# Designing a minibinder for a Chryseobacterium Nif11 domain-containing protein

The binder covers a mostly helical surface of a Nif11 domain-containing protein from Chryseobacterium, where aliphatic and aromatic side chains lie beside polar and charged ones. It is 66 residues long and meets this surface with its second and third helices and the loop between them.

Target sequence, possibly one domain of the protein: MDINYMNILINEHYTNFEQLKKLIISMNITSGMDKNFCAHLAEKMLQQLEKGADMQKIQNIIESELCVGYGLYRNEFNSEKITNEIMYWWESN

Starting binder: SIREGMQKLLEEANKTDDEEIKAFAQKFVDQFLNTYFGTGDLRVILSGFDFFKEVEPLFLSYIASQ

This is the structural model for those sequences.
């Protein structure tokens, strides 16, 4: 592994993080959602996507983070819709 | 601590004669600080540090191979 390749991967990570954070904010999952929680969610999702997580795994993590981490009830969000938007963005990236 | 991990990475890079490795380590730490520490939110900082924890061993292994 050479250092130029590591530099490219790390720069891509930070670029993707900012894009995914903005995407999650734009979804307006719930009114007034904490932007710092959106940033937390973006980093967690990005790490899983980088490891090759499939749609089902991403959806499960979204449900866990929104319900356990942020305190939403399941009927307060559409995890399938959120997952589809994230996977579409990742595949188009 | 999180800061101690970043300081250790910079210390290991600074032990080399390789200016490219030193510059990379500094750039990485600066990007981390600018992206995550500036939020002031512990959840965001810890989430970002999980990324640092994955990259740190790769970088330390590269340094050791030089």
């Amino acid at each position: 592994m050479d250092i130029n390749y590591m530099n490219i991967l790390i720069n891509e990570h930070y670029t993707n993080f900012e894009q995914l954070k903005k995407l999650i904010i734009s979804m307006n999952i719930t009114s007034g959602m904490d932007k710092n929680f959106c940033a937390h969610l973006a980093e967690k999702m990005l790490q899983q996507l980088e490891k090759g997580a499939d749609m089902q795994k991403i959806q499960n993590i979204i449900e866990s983070e929104l319900c356990v981490g942020y305190g939403l009830y399941r009927n307060e969000f559409n995890s399938e819709k959120i997952t589809n938007e994230i996977m579409y963005w990742w595949e188009s990236n | 601590s999180i800061r101690e991990g970043m300081q250790k990475l910079l210390e290991e890079a600074n032990k080399t004669d390789d200016e490219e490795i030193k510059a990379f380590a500094q750039k990485f730490v600066d990007q981390f600080l600018n992206t995550y520490f500036g939020t002031g939110d512990l959840r965001v900082i810890l989430s970002g540090f999980d990324f640092f924890k994955e990259v740190e061993p790769l970088f330390l292994s590269y340094i050791a191979s030089q």

None of these binders has been made or assayed, so every structure and outcome is a prediction. Mutations always refer to the binder, and each variant is built from and compared with the best design so far.

## The middle of helix 3

What happens with K22R in helix 2, plus S47P and D50S in helix 3? The calculation strongly disfavors this variant and finds no reliable binding mode. Binder Ser47 normally hydrogen-bonds to target His40 and, through the backbone, Gln47. Proline may distort the helix here, though its effect is not isolated.

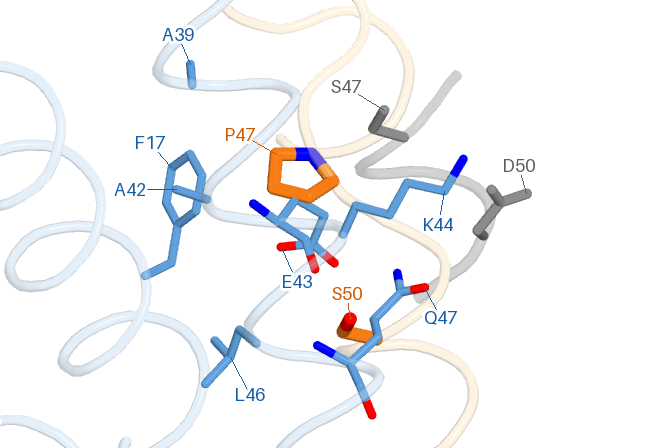
S47P and D50S overlaid on the earlier pose near target Glu43 and Gln47, with old side chains gray, new ones orange and target residues blue. The close-ups each come from a single predicted structure, whose polar contacts are dashed; the text counts only contacts that most of the models share.

What if D50S is paired with the loop mutation D18S? This variant is strongly favored, and both mutations carry forward. Binder Asp50 only grazes target Gln47, whereas Ser50 hydrogen-bonds to it, although binder Ser47 loses its bond to target His40. Position 18 has no steady target contact either way. The new bond may help, but neither mutation can be credited alone.

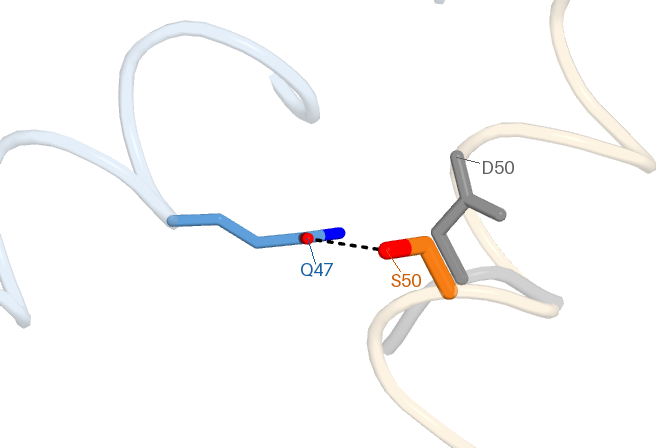
D50S beside target Gln47.

## The aromatic core

How do F24L in helix 2 and E54L and L58Y in helix 3 fare? They are heavily disfavored, leaving the binder's placement uncertain. Binder Phe24 rests against target Ile3, Met6, Asn7 and Ile10, and binder Glu54 forms a salt bridge with target Lys51. Losing the broad ring, the charge pair or both could explain the result.

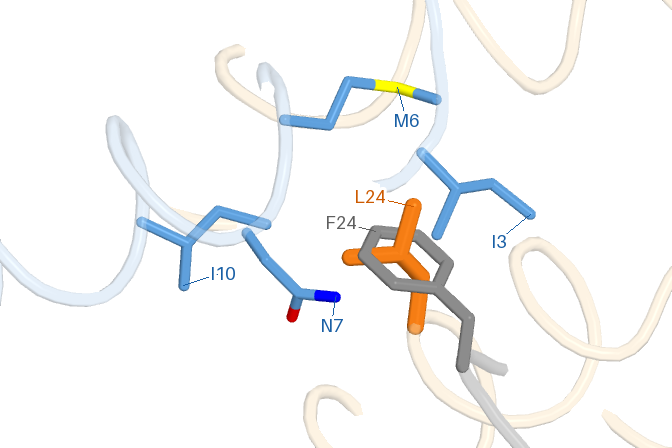
F24L overlaid on the earlier pose among target Ile3, Met6, Asn7 and Ile10.

What follows from Y36R in helix 2 with F51N in helix 3? The pair is strongly disfavored, and no dependable complex emerges. Binder Tyr36 hydrogen-bonds to target His13 and Glu43 while lying against Tyr14 and Phe17. Binder Phe51 covers target Ile10, His13 and Gln47. Polar replacements probably cannot reproduce the packing of these rings.

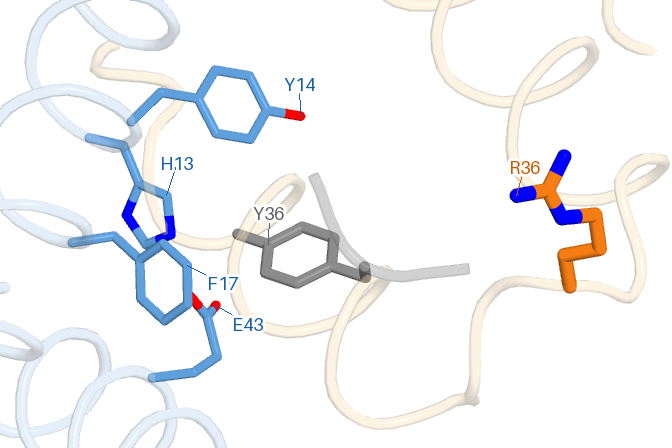
Y36R overlaid on the earlier pose near target His13, Tyr14, Phe17 and Glu43.

How does Q31V in helix 2 combine with F51R? The calculation disfavors this by a wide margin and cannot place the binder confidently. Valine lacks the amide with which binder Gln31 bonds to target Asn11. Arginine would also bring a charge to where Phe51 meets the target's nonpolar Ile10, which is plausibly costly.

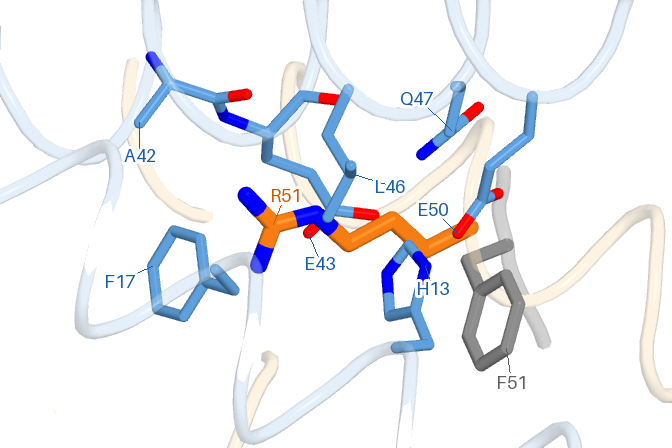
F51R overlaid on the earlier pose near target His13, Glu43 and Gln47.

What about F28W in helix 2 with L58I? This variant is strongly disfavored. Binder Trp28 touches target Ile10 as phenylalanine does, and binder Ile58 lies against target Met6, which leucine only brushes. These contacts do not explain the loss.

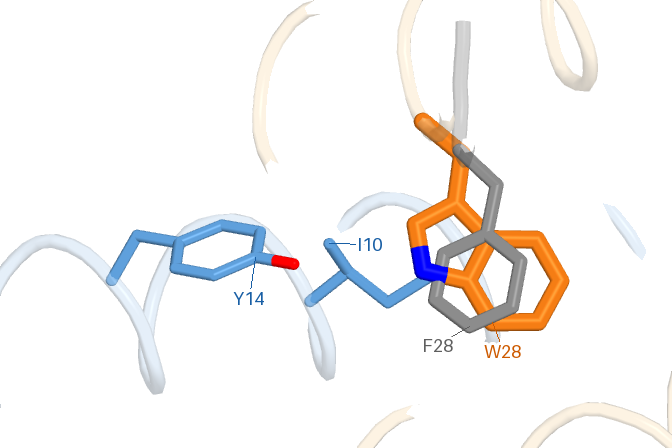
F28W beside target Ile10 and Tyr14.

## The start of helix 3 and its neighbors

What do R43Q, S47Q and S50N do along helix 3? Together they are heavily disfavored. Binder Gln43 still touches target His40 but lacks arginine's salt bridge to Asp34, contact with Phe37 and backbone bond to His40. Binder Asn50 loses the hydrogen bond to target Gln47. The larger side chain at 47 adds contacts with target His40 and Lys44, apparently without compensating.

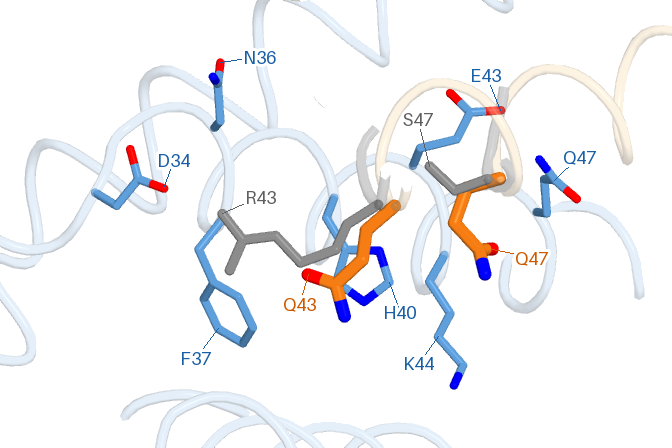
S47Q and R43Q near target Asp34, Phe37, His40 and Lys44.

How do two methionines, Q31M and R43M, perform? They are strongly disfavored, with no trustworthy docking. Methionine can supply neither binder Gln31's hydrogen bond to target Asn11 nor binder Arg43's salt bridge to target Asp34. This again suggests a role for the positive charge, without isolating it.

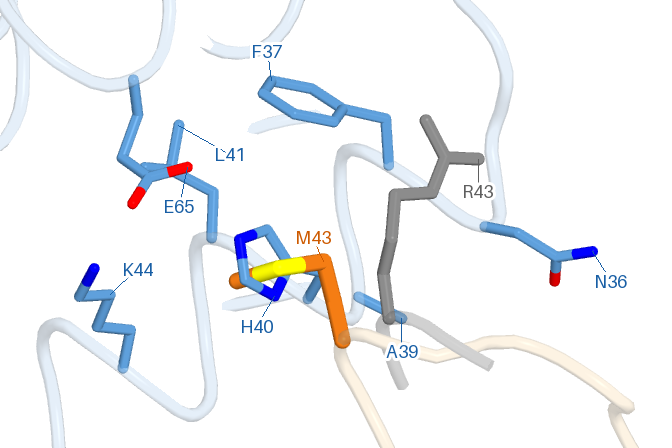
R43M overlaid on the earlier pose near target Phe37 and His40.

What if Q31M comes with I21V in helix 2 and V44T in helix 3? The variant is sharply disfavored, and its binding mode is unresolved. Binder Ile21 scarcely reaches target Ile3, but binder Val44 nestles against target Asn36, Ala39 and His40. Threonine swaps a methyl for a hydroxyl, which may lack a partner there.

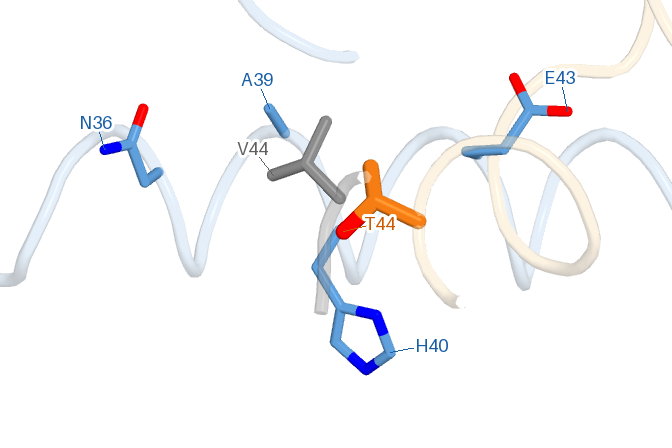
V44T overlaid on the earlier pose near target Asn36, Ala39 and His40.

What is the effect of F32I in helix 2 and G48A in helix 3? The calculation strongly disfavors them and yields no convincing complex. Binder Phe32 and Gly48 only skim target Tyr14 and Glu43, respectively, so direct contacts explain little. Packing within the binder might be disturbed.

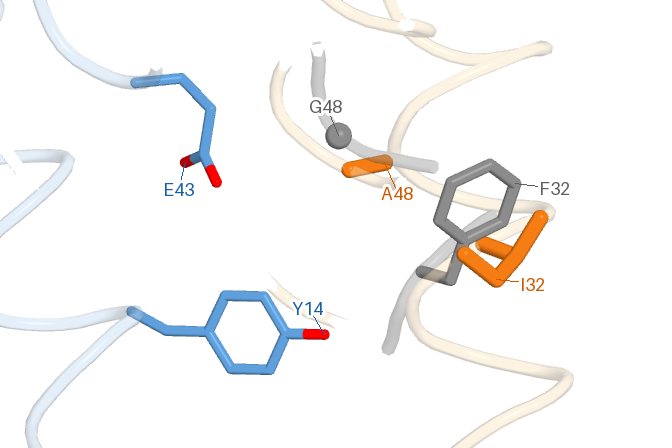
F32I and G48A overlaid on the earlier pose near target Tyr14 and Glu43.

How does the interface respond to T35F in helix 2 with G48Y? These additions are heavily disfavored, with no reliable placement. Binder Thr35 already fits against target Tyr14 and Phe17, and binder Gly48 has no side chain to accommodate. Either site may lack room for a ring.

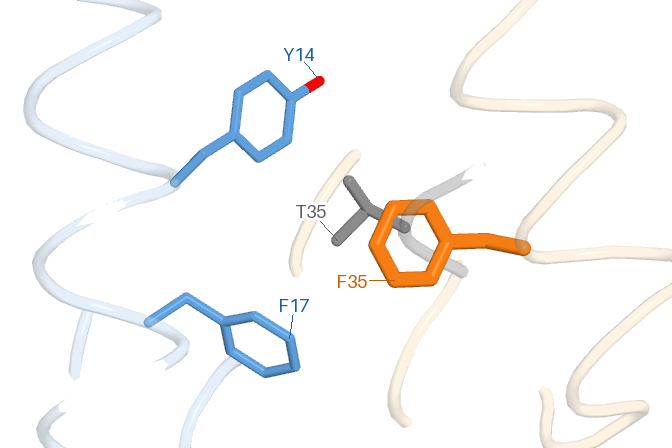
T35F overlaid on the earlier pose beside target Tyr14 and Phe17.

Where do I21M and V44Y lead? This pair is strongly disfavored, and the bound arrangement is uncertain. Tyrosine may be too bulky for the spot that binder Val44 fills beside target Asn36 and Ala39. However, both variants that alter position 44 also alter position 21, so the cause remains open.

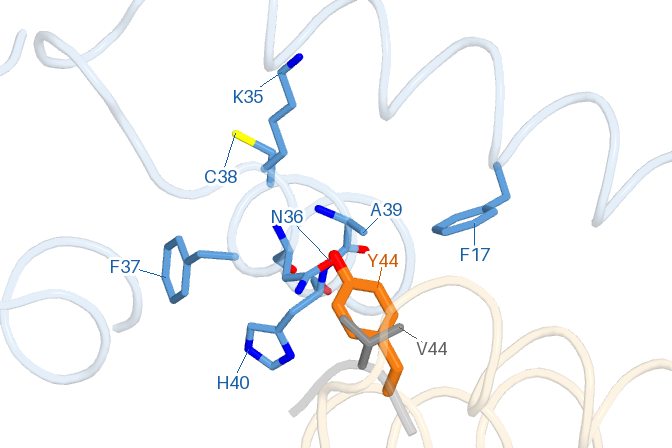
V44Y overlaid on the earlier pose near target Asn36, Ala39 and His40.

## Across helices 2 and 3

What comes of L33V in helix 2 with S50E? The calculation is essentially indifferent, and the best design so far stays. Position 33 has no steady target contact. Binder Glu50 only grazes target Gln47, and binder Gln31 loses its bond to target Asn11. Neither that bond nor the one from Ser50 therefore appears essential.

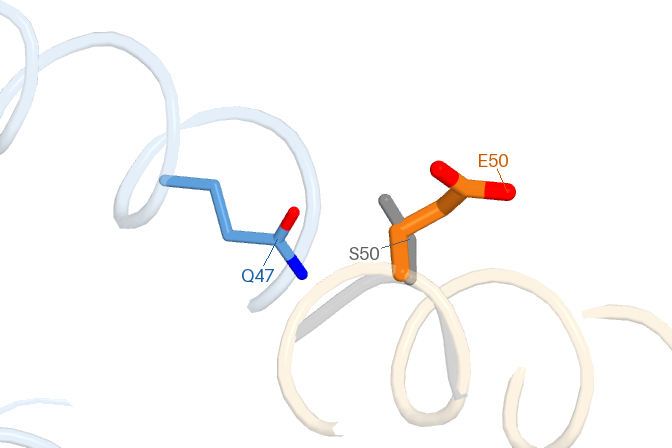
S50E beside target Gln47.

How do F24A and L58K compare with the best design so far? They are disfavored by a large margin, with no credible docking. Alanine removes the ring that spans target Ile3, Met6, Asn7 and Ile10, while lysine brings a charge near target Met6. Both plausibly suit this largely nonpolar patch poorly.

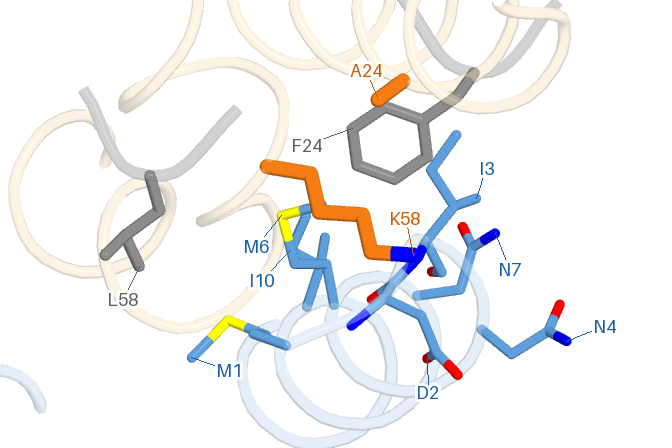
F24A and L58K overlaid on the earlier pose near target Ile3, Met6 and Ile10.

What happens when E20L in helix 2 joins R43V and F51L? The trio is strongly disfavored, and the binder cannot be positioned reliably. Binder Glu20 normally touches target Ile3. Valine at 43 cannot pair with target Asp34, and leucine at 51 offers target Ile10 and His13 less surface, so several losses may combine.

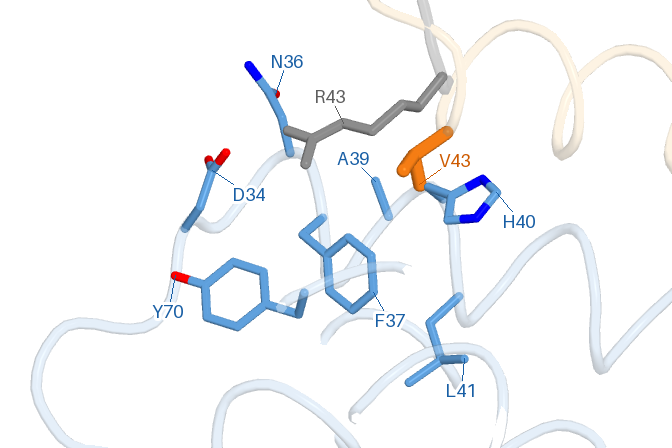
R43V overlaid on the earlier pose near target Asp34, Phe37 and His40.

What results from Q31L, S47A and S50E? The calculation favors this variant, and all three mutations are kept. Binder Leu31 still lies against target Tyr14 but gives up the bond to Asn11. Binder Ala47 retains contact with target Glu43 and the backbone bond to Gln47, while binder Glu50 trades serine's bond to Gln47 for a light touch. Binder Lys27 gains contact with target Ile10. That packing, or the helix-forming tendency of the new residues, may account for the gain.

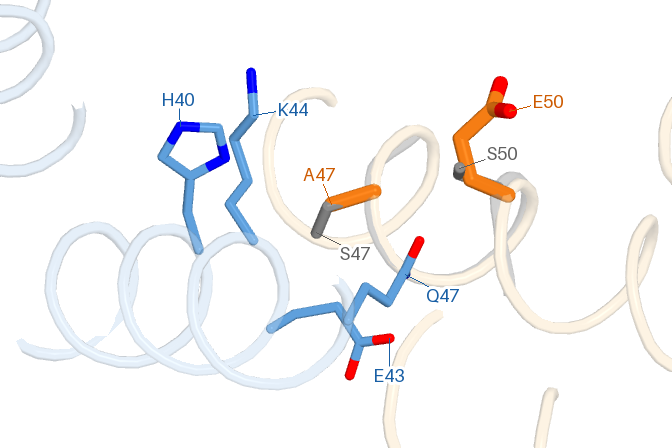
S47A and S50E near target His40, Glu43, Lys44 and Gln47.

## The whole interface

The best design overall carries D18S, Q31L, S47A and D50E relative to the start. It is strongly favored over the starting binder, and its interface is predicted with confidence.

Final binder: SIREGMQKLLEEANKTDSEEIKAFAQKFVDLFLNTYFGTGDLRVILAGFEFFKEVEPLFLSYIASQ

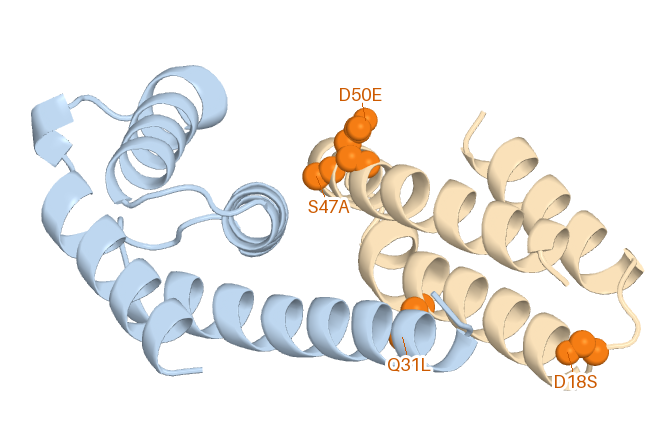
The final complex, with the target pale blue, the binder pale orange and side chains that differ from the start as orange spheres.

The predictions favor an aromatic core, with binder Phe24, Phe28 and Phe51 around target Ile10, and binder Phe59 and Tyr62 over target Ile3 and Met6. Binder Tyr36 adds both ring packing and hydrogen bonds to target His13 and Glu43. Around this core, the favored designs keep binder Arg43 opposite target Asp34, binder Glu54 opposite target Lys51, and binder Lys27 bonding to target Asn7.

Compact side chains appear to suit binder positions 35, 44 and 47, with glycine at 48. Position 31 accepts glutamine or leucine, and position 50 serine or glutamate. Because the mutations come in groups, these preferences are inferences. The predictions argue against shrinking or charging the aromatic core, removing the salt bridges, crowding the small positions or putting proline in the middle of helix 3.